User: My target is an ester cyclase from Desulforhopalus sp. IMCC35007: MLCKKFAVQLRTAIPNISIVDIKFLTQDVNTIVWQRAFKGRHEGEMQGIPPSGKKVRWVDLVVTRFENGKIAEEWVVSGLMGELLLKVSRS

My starting nanobody is: QVQLVESGGGSVQAGGSLRLSCAASGKTFIIFIMGWFRQAPGKEREGVAALDTGSGETYYADSVKGRFTVSLDNAKNTVYLQMNSLKPEDTALYYCAAKPGLLGVGLEPNWYYYWGQGTQVTVSA

Predicted structure:
Amino acid sequence: MLCKKFAVQLRTAIPNISIVDIKFLTQDVNTIVWQRAFKGRHEGEMQGIPPSGKKVRWVDLVVTRFENGKIAEEWVVSGLMGELLLKVSRS
Amino acid sequence: QVQLVESGGGSVQAGGSLRLSCAASGKTFIIFIMGWFRQAPGKEREGVAALDTGSGETYYADSVKGRFTVSLDNAKNTVYLQMNSLKPEDTALYYCAAKPGLLGVGLEPNWYYYWGQGTQVTVSA
């Protein structure tokens, strides 16, 4: 439920969002470290940040740990909010 | 890294049925959503059906609801598209595609990163 709500918020704020890269960095038996890169245009409010109307690009660094074939834990360092703040910021 | 291979395409008369298969291999740990897309000559690629491989949630284009069914065979890492009551307008090159779970289940091509080579479906009147 919570992950689905975030996905809807993201797609609403960046309607033309697209994935542009997936990069595997390393892994052990049950844990993967990887990156995912996105692009789009910031057209809606996201997490309190008003739309900038500008093109945005960001990368997430993700660590995913599996147990019994399912995601057990996931850590995400996202470049999204920093990119949105940069695009609405003052010179 | 990740490979997707479609099969099951062919020619059929209107009203007939076909079953497409898509086998995923390689580093498939992060693939949670698989989808079927199609592209007819001179048209944009469009989504047909998608499935969340974990939850089983599905999503269908309005043009295929009630006629097409997407399903999963966990034992083979294979996604199927059962196409019934086929029409000439279903003629297209059909692609399998895959993505991580972020952005949810849906039919927007830009959400998908991994793509197969496609399999042709031809429906004659």

Where does it sit?

Expert: Every structure and binding outcome here is computed, not measured. With each chain numbered sequentially, CDR1 covers a hydrophobic patch on the target's strands, including I22, F24, I32, W34 and F66. CDR3 runs along target I19 to I22 and reaches the helix carrying F6, L10 and R11.

User: What does I30F+Y112E do?

Expert: Predicted affinity decreases sharply. Binder I30 in CDR1 nestles among target I22, F24, I32 and W34, while Y112 in CDR3 grazes target I19. The mutant cannot be placed reliably, so neither the added bulk nor the new charge can be singled out.

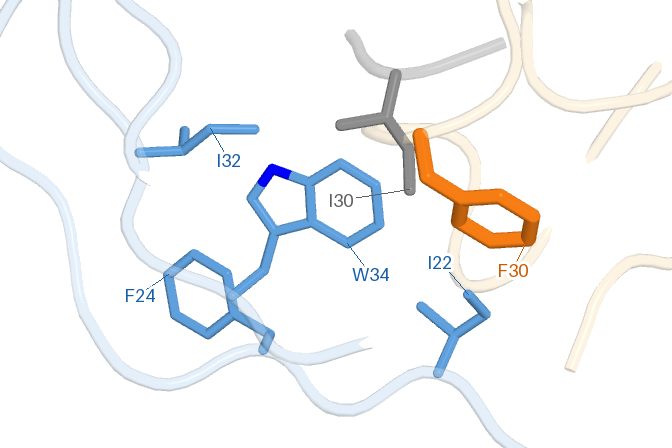
I30F beside target I22, F24, I32 and W34, with the old side chain gray, the new orange and target residues blue. Each close-up shows one of several predicted models, with close polar atoms joined by dashes; the text counts only contacts that most of the models share.

User: And L102F+L103A+N110M?

Expert: Predicted binding is greatly reduced, with no dependable pose. Originally, L102 meets target F6, R36 and F38, L103 meets target L10, R11 and I17, and N110 pairs backbones with target I19. Resizing both leucines may spoil CDR3's fit.

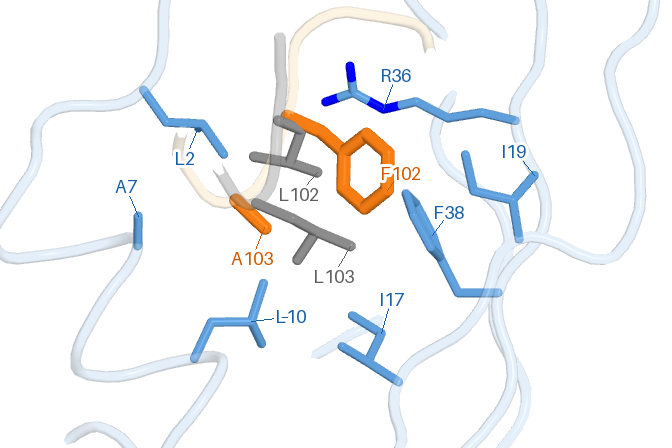
L102F+L103A near target L10, I17, R36 and F38.

User: What about I30R+L103F+G104F?

Expert: Predicted affinity decreases. The pose shifts, and R30 trades the isoleucine's hydrophobic partners for target F66. F103 meets target L10 and F38 without the old backbone hydrogen bond to R11, against which binder F104 now rests. Arginine's charge may suit the greasy strand patch poorly.

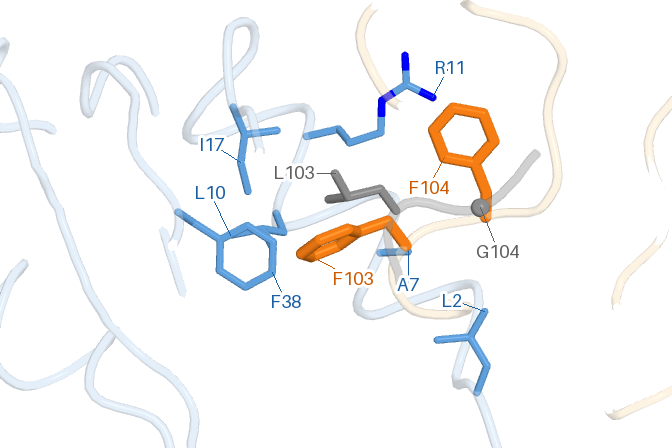
L103F+G104F near target L10, R11 and F38.

User: How does F29W+N110S+Y113T fare?

Expert: Predicted binding is strongly reduced, and the placement is uncertain. Binder F29 lies against target I32 and F66, while Y113 lines target I19 to I22 and hydrogen-bonds to D21. Threonine probably cannot cover that stretch, though the other edits may contribute.

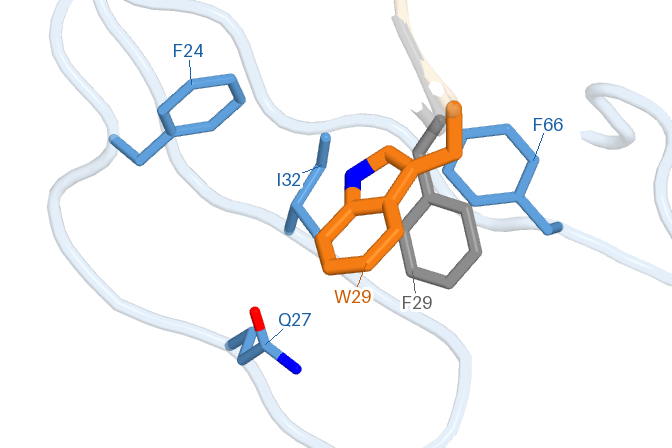
F29W near target I32 and F66.

User: And Y112I alone?

Expert: Predicted affinity decreases steeply. The tyrosine only brushes target I19 and isoleucine has no lasting partner, so direct contacts hardly explain it. CDR1 also changes, with F29 losing target I32 and F66, which suggests Y112 supports the loops indirectly.

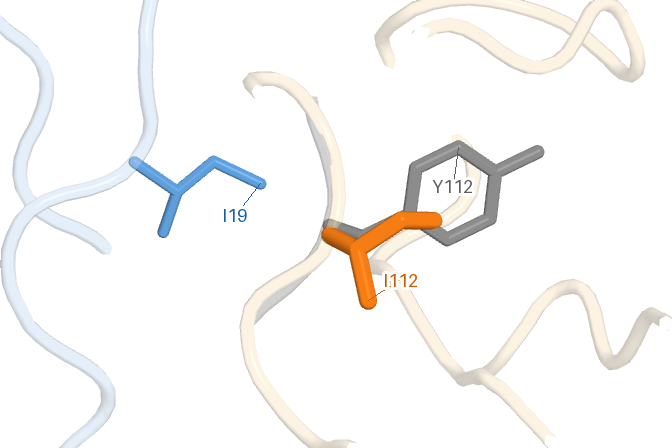
Y112I beside target I19.

User: What about L102R?

Expert: Predicted binding is improved, making this mutant the incumbent, the design that subsequent edits build on. In a shifted pose, residue 102 leaves target F6, R36 and F38 for C3, I71 and E74, hydrogen-bonding to the I71 backbone. That acidic E74 plausibly welcomes arginine. Binder L103 takes over target F6 and R36 and gains A7.

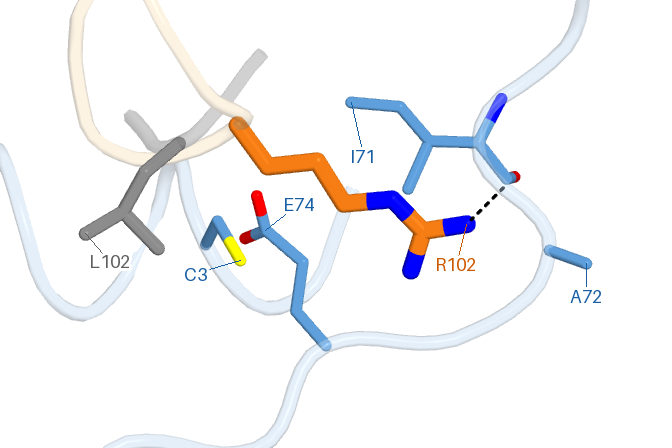
L102R near target C3, I71 and E74, with the old binder laid onto the new pose.

User: And R102V+E108V?

Expert: Predicted binding is essentially unchanged, so the incumbent stays. The pose moves again: V102 settles against target R36 and F38, and binder E108's salt bridge to target R11 disappears. A different packing arrangement apparently offsets the lost polar contacts.

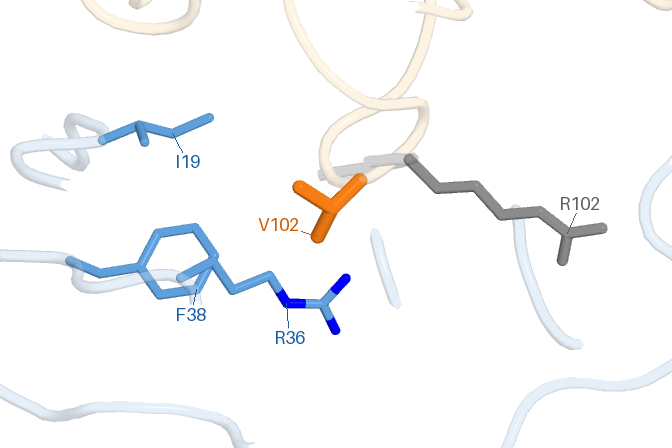
R102V near target R36 and F38, with the old binder laid onto the new pose.

User: What does I30P+G54N+P100V do?

Expert: Predicted affinity increases, and all three edits carry forward. In CDR2, where glycine offered little, N54 hydrogen-bonds with target G69, K70 and I71. Residue 30 moves from target I32 to F66, and V100 keeps target I22 and W34 while exchanging I19 for F24. The new hydrogen bonds may help, but no edit is isolated.

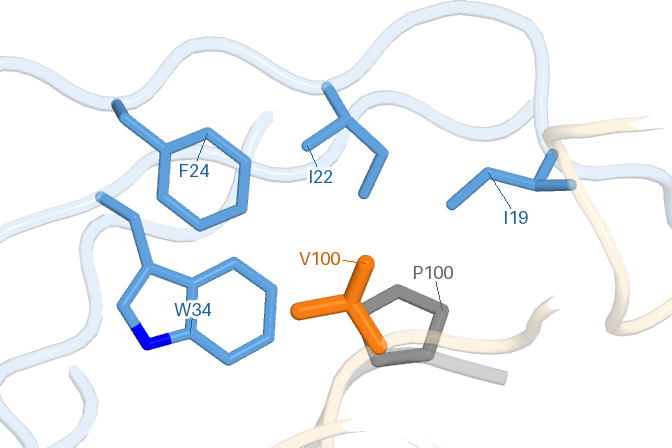
P100V near target I19, I22, F24 and W34.

User: How about V105Q+W111D?

Expert: Predicted binding is severely reduced, with no credible pose. In the incumbent, V105 skims the target helix, while W111 sits among target A7, L10, I17 and F38. A small, charged aspartate seems ill suited to those nonpolar surroundings.

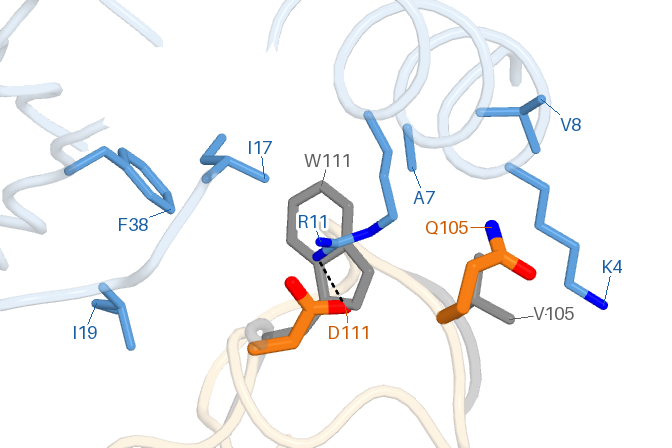
V105Q+W111D near target K4, A7, I17 and F38.

User: And L103F?

Expert: This leaves predicted binding about unchanged, and leucine stays. Phenylalanine keeps target F6, A7, L10, R36 and F38 and adds L2, while binder W111 loses target L10. There seems to be room for a ring, without a net benefit.

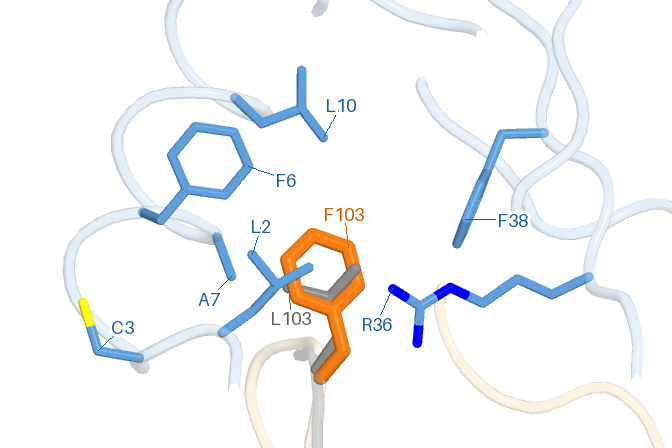
L103F among target L2, F6, A7, L10, R36 and F38.

User: What about I31P+V100I+Y114D?

Expert: Predicted affinity decreases. P31 gives up the isoleucine's contacts with target W34, T64 and F66, and both I100 and D114 lose target I22. Hydrogen bonds to target I19 and D21 also vanish, suggesting a looser hold on the strands.

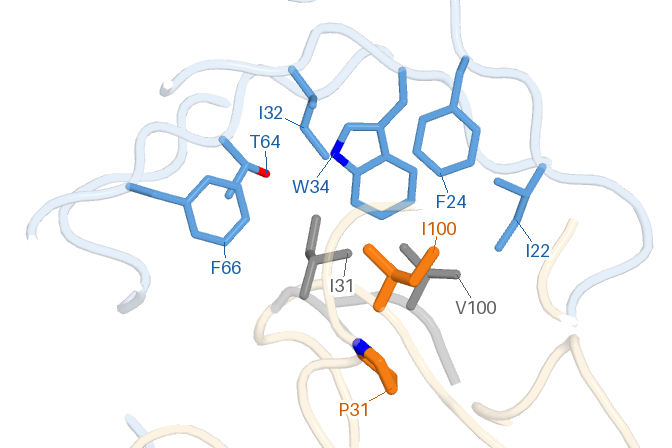
I31P+V100I near target I22, F24, W34, T64 and F66.

User: And L103I+W111F+Y114M?

Expert: There is a large decrease in predicted affinity, and no trustworthy pose. L103 and W111 share target A7, L10 and F38, while Y114 touches target I22. All the replacements are hydrophobic, so shape probably matters too.

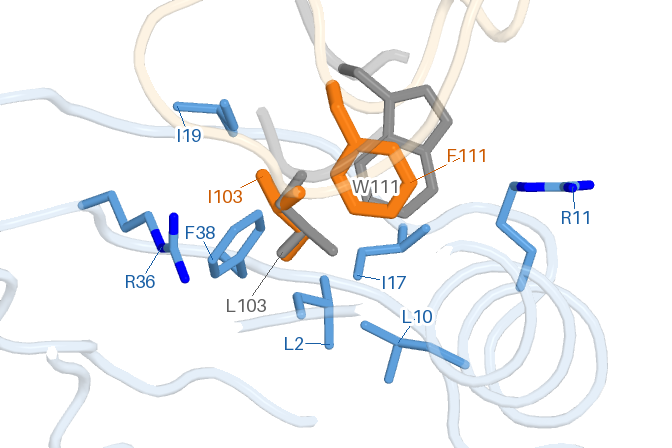
L103I+W111F near target L10, I17, R36 and F38.

User: What does W111T do alone?

Expert: Predicted binding is drastically reduced, and the nanobody finds no reliable placement. This isolates W111: threonine is presumably too small to span target A7, L10, I17 and F38 as the indole ring does.

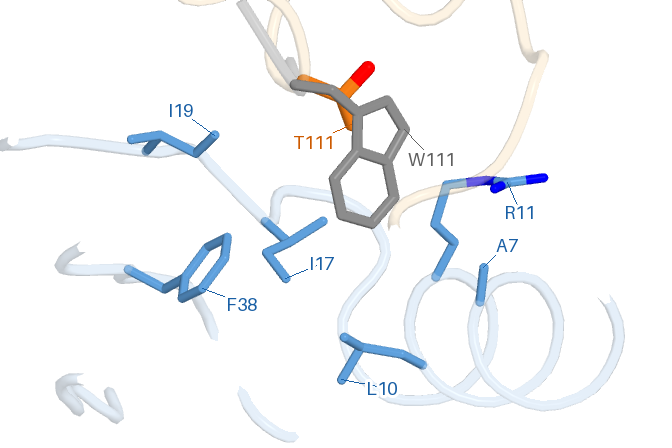
W111T near target A7, L10, I17 and F38.

User: And P30S+N110S+W111K?

Expert: Predicted affinity decreases greatly, leaving the pose unresolved. P30 touches target F66, and N110 hydrogen-bonds to the target backbone at I17 and I19. Removing tryptophan from its nonpolar site could suffice, so the serines' effects are unknown.

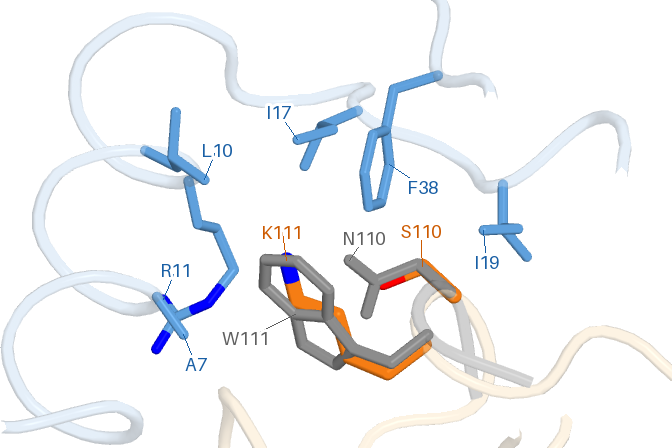
N110S+W111K near target L10, I17 and I19, with the mutant laid onto the earlier pose.

User: How does F29L+N110I fare?

Expert: Predicted binding is improved, and this becomes the incumbent. Residue 29 moves from target Q27, N30 and I32 to I22, F24 and W34, a more hydrophobic setting that should suit leucine. Binder P30 gains target I32, W34 and T64 as binder I31 withdraws. I110 leans on target R11, giving up the bonds to I17 and I19. Either edit could be responsible.

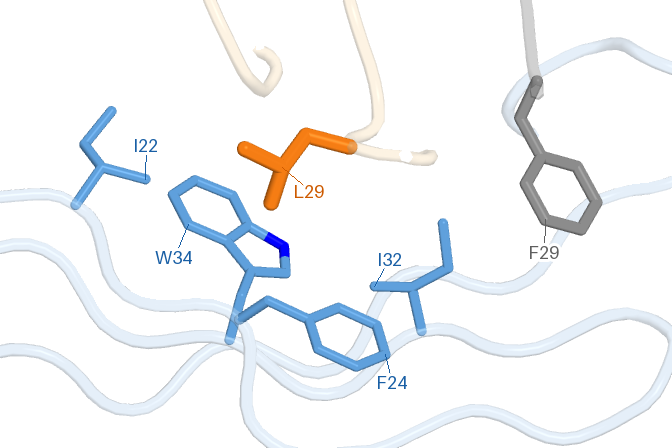
F29L near target I22, F24 and W34, with the old binder laid onto the new pose.

User: What about P30I+V100P?

Expert: Predicted affinity decreases sharply. Residue 100 keeps target I22 and W34, but residue 30 swaps target T64 and F66 for F24. Binder L29 is displaced from target I22, F24 and W34 to I32 and F66. Its placement may therefore depend on P30, V100 or both.

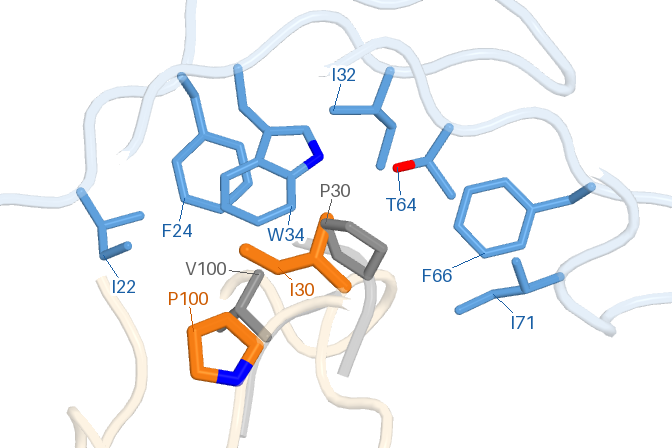
P30I+V100P near target I22, F24, W34, T64 and F66.

User: What does T28E+W111R do?

Expert: Predicted binding is heavily reduced, and no convincing pose emerges. Binder T28 in CDR1 makes only glancing contact with target F24, Q27 and I32, whereas W111 lies against target A7, L10, R11 and I17. Arginine would put a positive charge beside target R11 in a mostly nonpolar site. Losing the tryptophan is the likelier cause, though the glutamate may contribute.

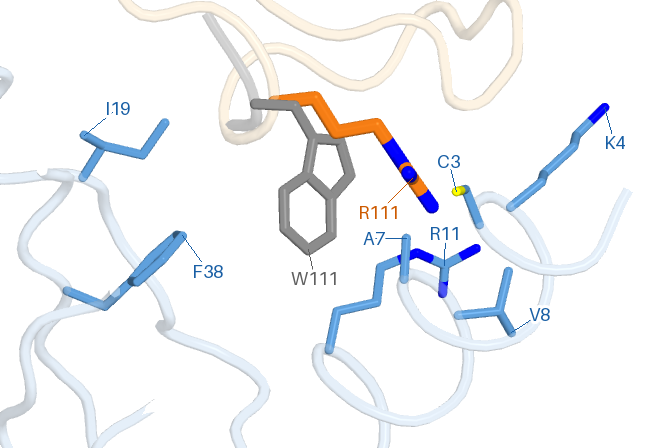
W111R near target K4, A7, R11 and F38, with the mutant laid onto the earlier pose.

User: And P30F+F32I?

Expert: Predicted binding is reduced. Binder residue 32 still touches target I71, but F30 loses target W34 and T64 and takes up F24. L29 again loses its hydrophobic partners, perhaps crowded out by the neighbouring ring.

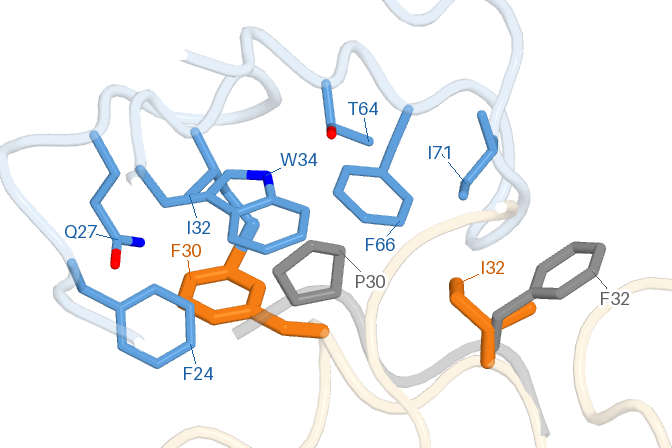
P30F+F32I near target F24, I32, W34, F66 and I71.

User: How about Y113E?

Expert: Predicted affinity decreases. The tyrosine lies along target I19, V20, D21 and I22, whereas glutamate keeps only I22 and picks up W34. It probably covers the strand less well than a flat ring, and its charge may be unwelcome near target D21. In CDR1, L29 loses target I22, and P30 loses target W34 and T64.

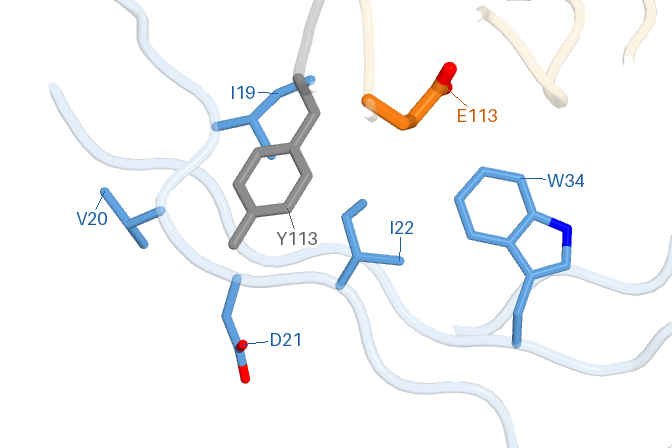
Y113E near target I19, V20, D21, I22 and W34.

User: Which design is best overall?

Expert: The incumbent, carrying F29L+I30P+G54N+P100V+L102R+N110I. Its predicted binding is greatly improved over the start, and its interface is modelled with confidence. Its sequence is: QVQLVESGGGSVQAGGSLRLSCAASGKTLPIFIMGWFRQAPGKEREGVAALDTNSGETYYADSVKGRFTVSLDNAKNTVYLQMNSLKPEDTALYYCAAKVGRLGVGLEPIWYYYWGQGTQVTVSA

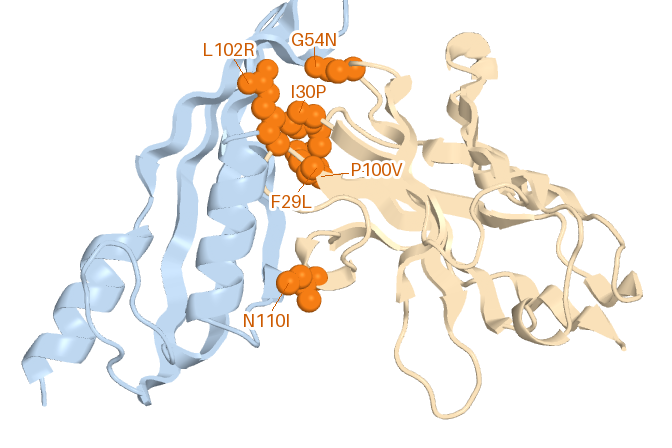
The whole final complex, with the target pale blue, the binder pale orange and the side chains that differ from the start as orange spheres.

User: So what does this target want from a binder?

Expert: The predictions favor compact nonpolar side chains on the strand patch: binder L29, P30 and V100 together cover target I22, F24, I32, W34 and F66. Against the helix they favor leucine or phenylalanine at binder 103 and, above all, tryptophan at 111, since every mutant replacing it loses a reliable pose. Tyrosine suits binder 113, along target I19 to I22, and is worth keeping at 112 despite its slight contact.

Polar groups are favored where they have partners. Binder N54 hydrogen-bonds with target K70 and I71, R102 reaches target I71, A72 and E74, and E108 forms a salt bridge with target R11, although valines at both 102 and 108 do about as well. The predictions argue against a small or charged residue at 111 and an acid at 113. Bulky residues at 30 also look best avoided, though that evidence comes only from combined edits.